# A nanobody against a DUF7344 domain: one edit at a time

The most distinctive residue of this site is a glutamate on a helix. Almost everything else the binder meets is loop, rich in glycine and proline, so this one acidic side chain gives a positively charged partner an obvious place to go. The target is a DUF7344 domain-containing protein from *Natronorubrum*, and the binder is a nanobody, a single antibody domain that reaches its target mainly through three loops, CDR1 to CDR3.

Target sequence: MTNNESGGLDGENGNESGGREKLSIDDATYILSSKRRRLAIDALSRDAPLTLRELADQAAALEYDTSVSELTGKERKRVKVSHTQTHLGELEDAGIMGVGDRGPIERGPAFENAVDILQELRNRCEVTEP

Starting nanobody: EVQLVESGGGVVQPGGSLRLSCVASRIDFSSNSMAWYRQTPGNQRDWLATISSSGRTFYADSVKGRFTVSRDNAKNTVYLQMNSLRPEDTALYYCRDSYGLYWGQGTLVTVSS

Predicted complex (target, then binder):
Amino acid sequence: MTNNESGGLDGENGNESGGREKLSIDDATYILSSKRRRLAIDALSRDAPLTLRELADQAAALEYDTSVSELTGKERKRVKVSHTQTHLGELEDAGIMGVGDRGPIERGPAFENAVDILQELRNRCEVTEP
Amino acid sequence: EVQLVESGGGVVQPGGSLRLSCVASRIDFSSNSMAWYRQTPGNQRDWLATISSSGRTFYADSVKGRFTVSRDNAKNTVYLQMNSLRPEDTALYYCRDSYGLYWGQGTLVTVSS
């Protein structure tokens, strides 16, 4: 075991892959203020990497409380457009996702931190989403 | 810290084949997706292929059908088999881990007659 001075709580595994960046308070509060960004994080936590289409479909299924197969074309388009125009760029700039050059969407170096903060918000706040 | 070392580049004629390798260290390799990129001078790195930890593969349209990504978790190695090479495939080729924090030094592929 390396005596890794990182604050990671995985000491027995010695994981050295990185991916433990912390969000600033400003980034965390801004990013997590949007339901669509929270649900995109949920989708990528369930399975990664995902194509843009898969991420948008899974996030839409969460938003509309349905299955991917039962989404309407209007629902799919609405969510996909919001992600392509705005949300994915913001998630990437914060280091939460790796959107990159037409490849699949990856968990970014701040992804695990974002998931932890979101879980803490859901533990402490009144929650009506999935 | 993560280290990524690419190899297997060289000079090849159009229509030829090369197999690139990337050995990763200090990474939980079997739990990460790995990707290949390439870069020509003065341009951004272009994504080519990704292989997930479960073996699912993704390809850019420009290389689909010609390039194949694979992995050997016992050797912490990702491979790029490049067939039917064209002069426009001439580039410096890089691998990258799933978090996107680390790049190797790259391996040069030159396709010319």

Both chains are numbered sequentially from their first residue, so antibody numbering schemes do not apply.

The glutamate is the target's E54, and in the starting model it formed a salt bridge with the binder's R56 in CDR2. Nearby, the binder's T50, S52 and F58 packed against the target's P49, T51 and P104. S33 in CDR1 touched P49 and hydrogen-bonded to E106, while Y99 in CDR3 lay on G108 and P109. From the framework, W47 covered R102, G103 and P104, and D46 sat close to D101, a pairing of like charges.

The structures are computed, and so is the direction of every change in binding; no measurement has confirmed either. Each variant below carries one edit to the incumbent, the best design so far, and replaces it only if predicted to bind better.

## N32H, in CDR1

N32H was predicted to strengthen binding, and the variant became the incumbent. Neither N32 nor the new histidine held a steady contact with the target. The modelled pose shifted, however, and the binder's S98 came to pack against the target's E106. That new contact may account for some of the gain, but histidine's own part in it is unclear.

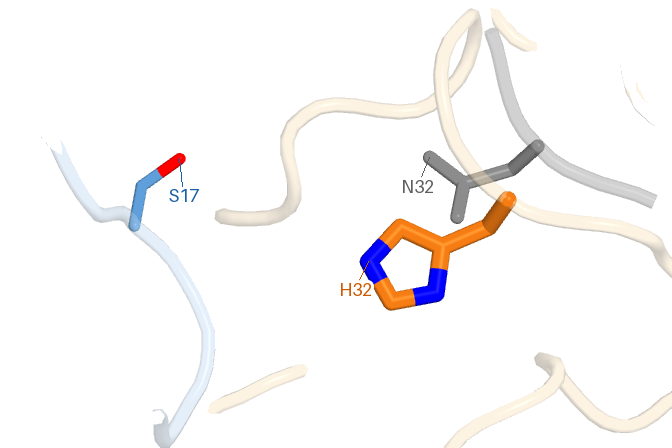
N32H on the binder, with the old side chain in gray, the new one in orange and the target's S17 in blue. The close-ups each come from a single predicted structure, whose polar contacts are dashed; the description keeps to bonds found in a majority of the models.

## S52L, in CDR2

S52L was predicted to weaken binding greatly, so the incumbent stayed. S52 had packed on the target's P49. With leucine there, the model gave no reliable placement, so the new contacts are unknown. Leucine is much larger than serine, and probably too bulky for the space beside P49.

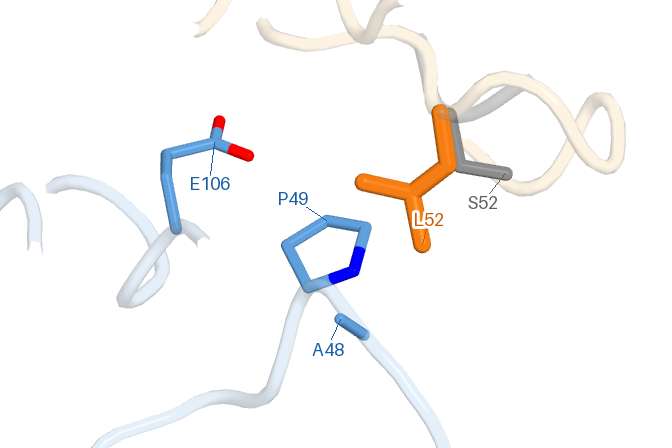
S52L laid onto the earlier design's pose, near the target's A48, P49 and E106.

## T50V, in CDR2

T50V was also predicted to be very harmful and was dropped. T50 had packed on the target's P104; the valine variant had no trustworthy pose to compare. The two side chains are close in size, so the lost hydroxyl is the likelier culprit, although no hydrogen bond to the target had been seen from it.

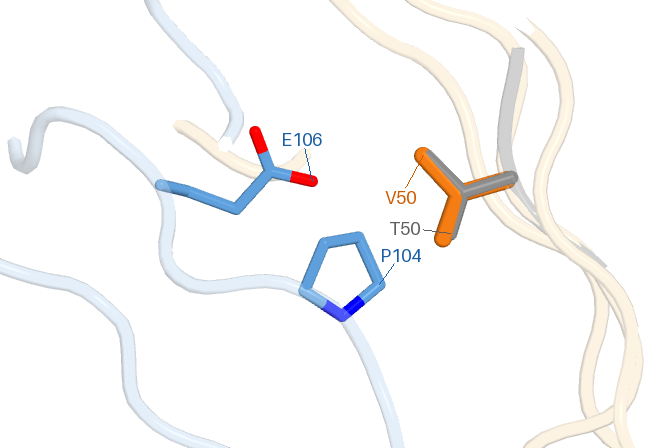
T50V laid onto the earlier design's pose, near the target's P104 and E106.

## S33T, in CDR1

Predicted binding fell sharply with S33T, and the incumbent was kept. S33 had packed on the target's P49 and hydrogen-bonded to E106, but the threonine variant could not be placed with confidence. Threonine keeps a hydroxyl, so the extra methyl group may be what this tight spot could not accept.

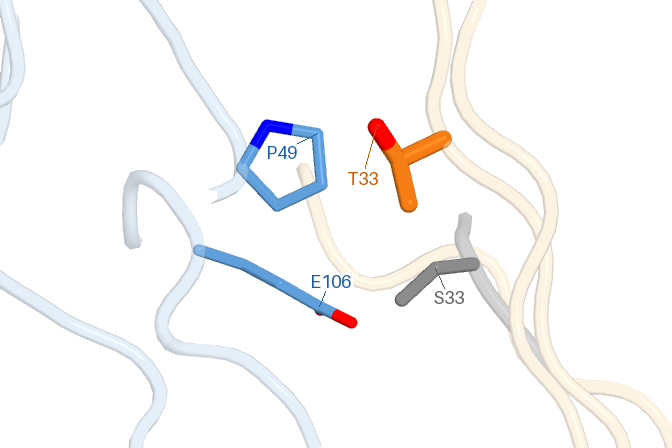
S33T, near the target's P49 and E106.

## S98Y, in CDR3

S98Y was predicted to weaken binding greatly, and it was not carried forward. The new tyrosine kept the contact with the target's E106 and added one with G98. Meanwhile the pose shifted, and neighboring Y99 gave up G108 and P109 for E112. A large ring at position 98 probably cost more by displacing Y99 than it earned itself.

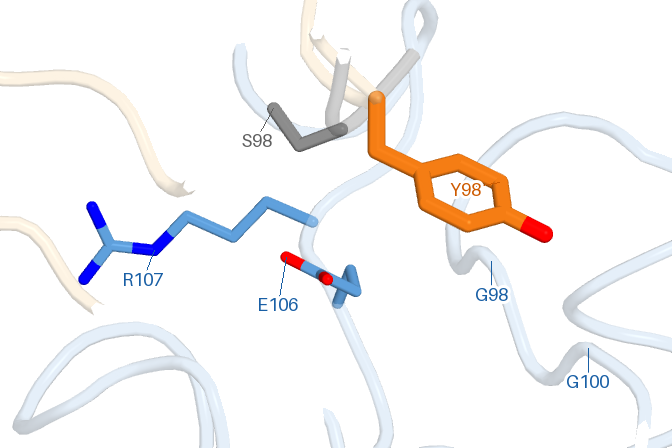
S98Y, near the target's G98, G100, E106 and R107.

## Y99G, in CDR3

Y99G was predicted to be severely harmful, leaving the incumbent in place. Y99 had packed across the target's G18, G19, G108 and P109. Glycine made only slight contact with E106, R107, G108 and P109, and S33 lost its packing on P49 as the pose moved. Glycine has no side chain, so the broad aromatic surface was simply gone.

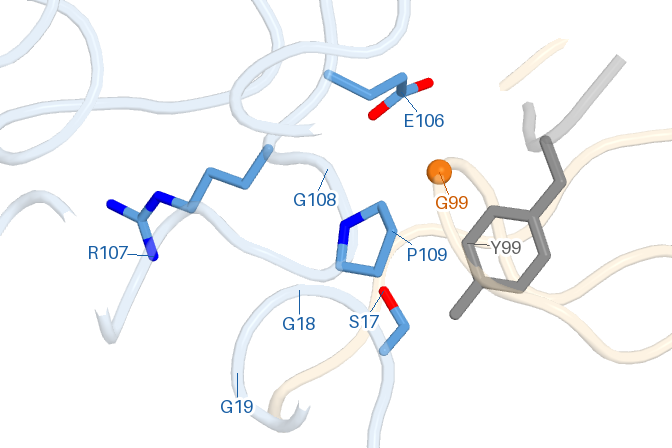
Y99G, near the target's S17, G18, G19, E106, R107, G108 and P109.

## R56Y, in CDR2

R56Y was predicted to weaken binding by a large margin, and the incumbent stood. R56 had formed the salt bridge with the target's E54, while the tyrosine variant yielded no dependable pose. Tyrosine carries no positive charge, so it could not replace that salt bridge, which likely explains much of the loss.

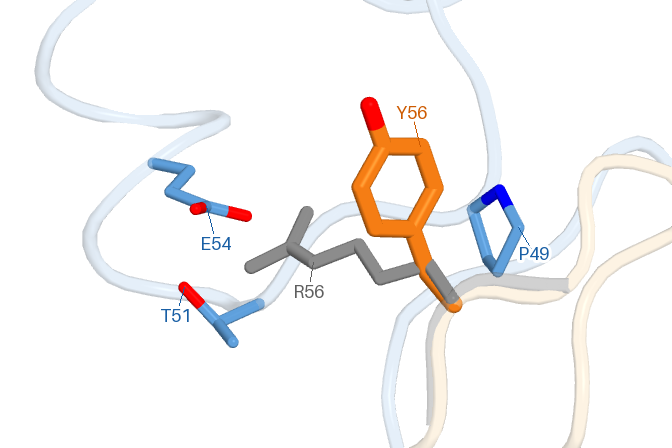
R56Y laid onto the earlier design's pose, near the target's P49, T51 and E54.

## S33G, in CDR1

S33G was predicted to be very harmful and went no further. The serine's packing on the target's P49 and its hydrogen bond to E106 were the contacts at stake, and the glycine variant had no confident placement. Glycine lacks the hydroxyl and offers less to pack with, a plausible reason for the drop.

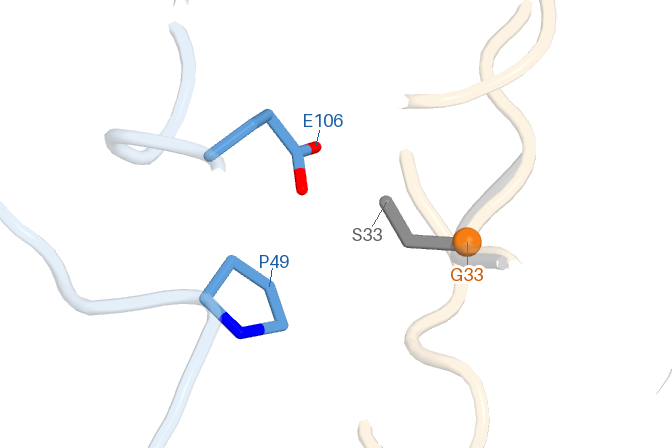
S33G laid onto the earlier design's pose, near the target's P49 and E106.

## S33D, in CDR1

With S33D, binding was predicted to weaken greatly, and the incumbent held. This time the pose could be read: D33 still packed on the target's P49, but the hydrogen bond to E106 was gone. S98 also lost E106, while Y99 gained R107. Aspartate is negatively charged, as is E106, so repulsion probably contributed.

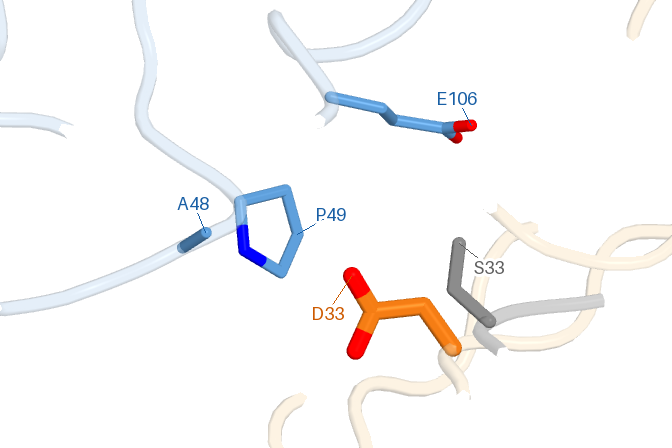
S33D, near the target's A48, P49 and E106.

## D28I, in CDR1

D28I was predicted to be strongly harmful, and it was discarded. Neither D28 nor the isoleucine held a steady contact with the target. The pose shifted and Y99 picked up the target's R107, which hardly accounts for a loss of this size. The contacts leave this result unexplained.

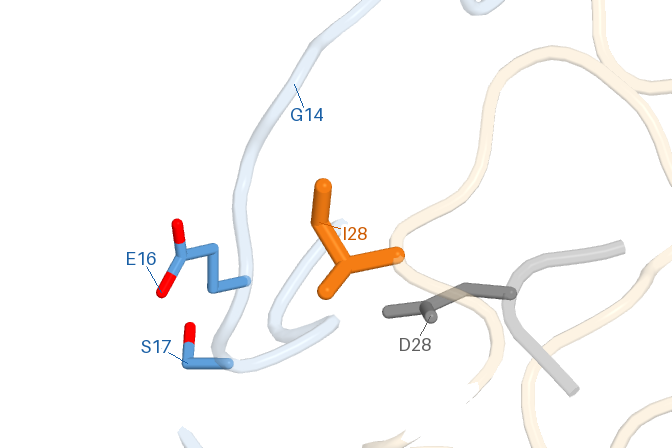
D28I, near the target's G14, E16 and S17.

## F58V, in CDR2

F58V was predicted to weaken binding greatly, so the incumbent remained. F58 had packed on three target residues, P49, T51 and P104. The valine variant could not be placed reliably. Valine is smaller and has no aromatic ring, so it probably covered too little of this surface.

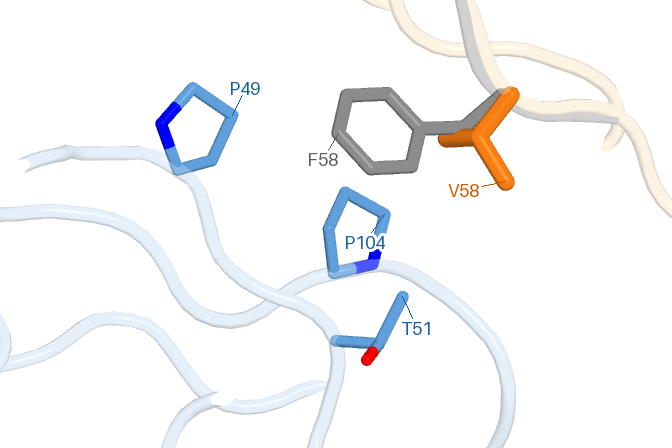
F58V laid onto the earlier design's pose, near the target's P49, T51 and P104.

## Y102R, in CDR3

Y102R was predicted to strengthen binding, and the variant became the new incumbent, carrying N32H as well. Neither Y102 nor R102 held a steady contact with the target. The pose shifted and Y99 let go of the target's G18, a loss that cannot explain an improvement. The cause is not visible in the contacts.

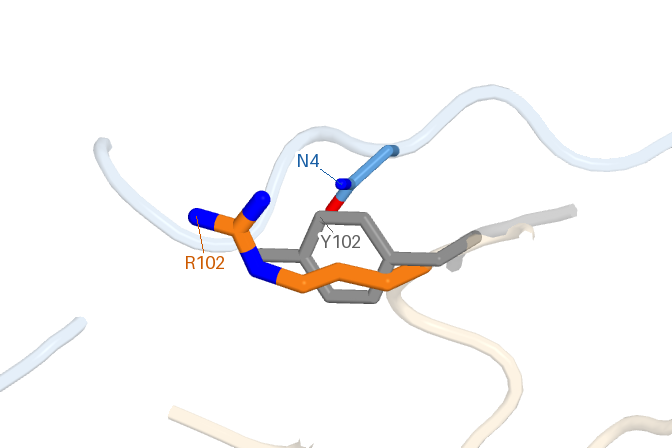
Y102R, near the target's N4.

## S98H, in CDR3

S98H was predicted to be very harmful, and the incumbent was retained. Histidine still packed on the target's E106, as serine had. The change showed next door, where Y99 lost G19 and R20 as the pose shifted. As with tyrosine here, a bulkier side chain may have disturbed Y99's position.

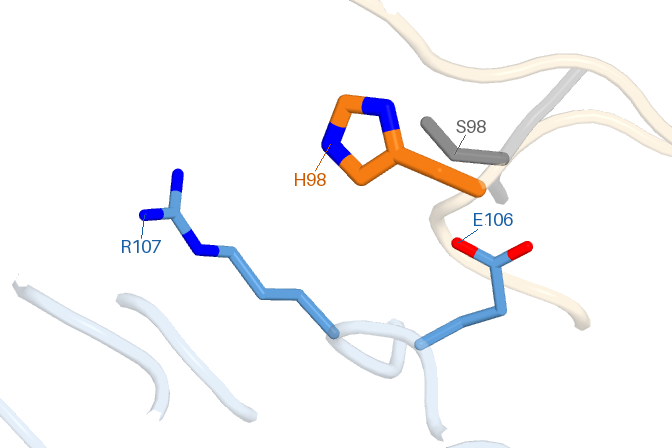
S98H, near the target's E106 and R107.

## R102A, in CDR3

R102A was predicted to be harmless, with binding about the same, so the incumbent stayed. Neither the arginine nor the alanine touched the target steadily, though the pose moved somewhat. Since alanine did about as well, the earlier gain at this position may owe more to losing tyrosine than to arginine's charge.

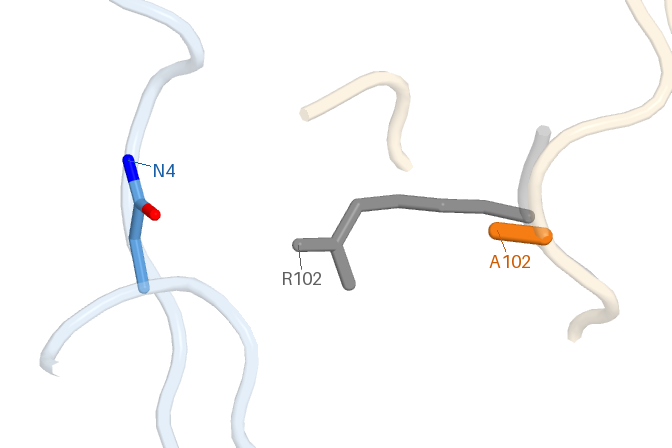
R102A, near the target's N4.

## Y99T, in CDR3

Y99T was predicted to weaken binding greatly and was rejected. Y99 had packed on the target's G19, R20, G108 and P109, while threonine only grazed G18 and P109. S98 lost E106 too, and D46 moved away from D101, a relief from like charge that evidently did not compensate. Threonine is probably too small to replace the aromatic ring.

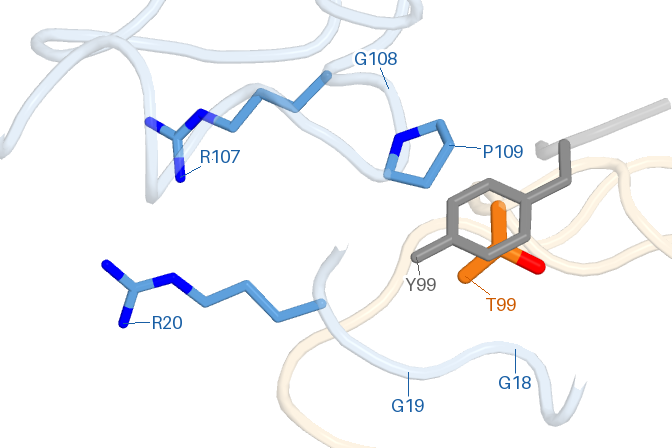
Y99T, near the target's G18, G19, R20, R107, G108 and P109.

## R96F, at the start of CDR3

R96F was predicted to be severely harmful, and the incumbent was unchanged. R96 had made no steady contact with the target, and the phenylalanine variant had no dependable pose. The edit swapped a positive charge for a greasy ring, but the contacts do not show why that mattered.

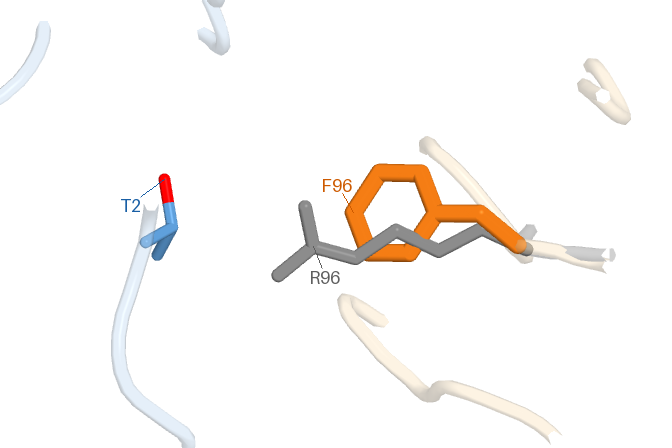
R96F laid onto the earlier design's pose, near the target's T2.

## The best design

The best design was the starting nanobody with N32H and Y102R, and it was predicted to bind far better than the start.

Final nanobody: EVQLVESGGGVVQPGGSLRLSCVASRIDFSSHSMAWYRQTPGNQRDWLATISSSGRTFYADSVKGRFTVSRDNAKNTVYLQMNSLRPEDTALYYCRDSYGLRWGQGTLVTVSS

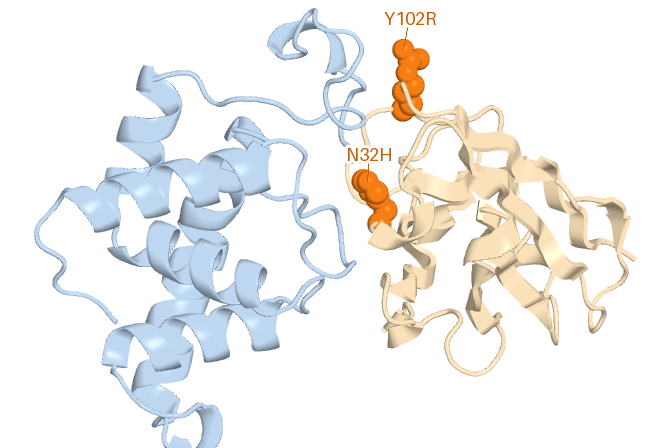
The whole final complex, with the target in pale blue, the binder in pale orange and the side chains that differ from the start as orange spheres.

## What this target wants from a binder

The predictions favor a positive charge at position 56, facing the target's E54. They favor broad aromatic side chains at 58, over P49, T51 and P104, and at 99, over the glycine- and proline-rich loops; smaller replacements at both were predicted to fail.

Between these anchors, small polar residues did best. Position 33 favored serine over a larger, a missing or a negatively charged side chain. Serine was also preferred at 52 over leucine, and at 98 over tyrosine and histidine, while threonine was preferred to valine at 50. Each of the single swaps at 50, 52, 56 and 58 is thin evidence about other residues there.

Positions without steady contacts still mattered. Histidine was favored over asparagine at 32, and arginine or alanine looked equally good at 102. D28 and R96 are best left alone, for reasons the models do not reveal. W47 and D46 were never varied, so W47's packing and D46's closeness to the target's D101 remain untested.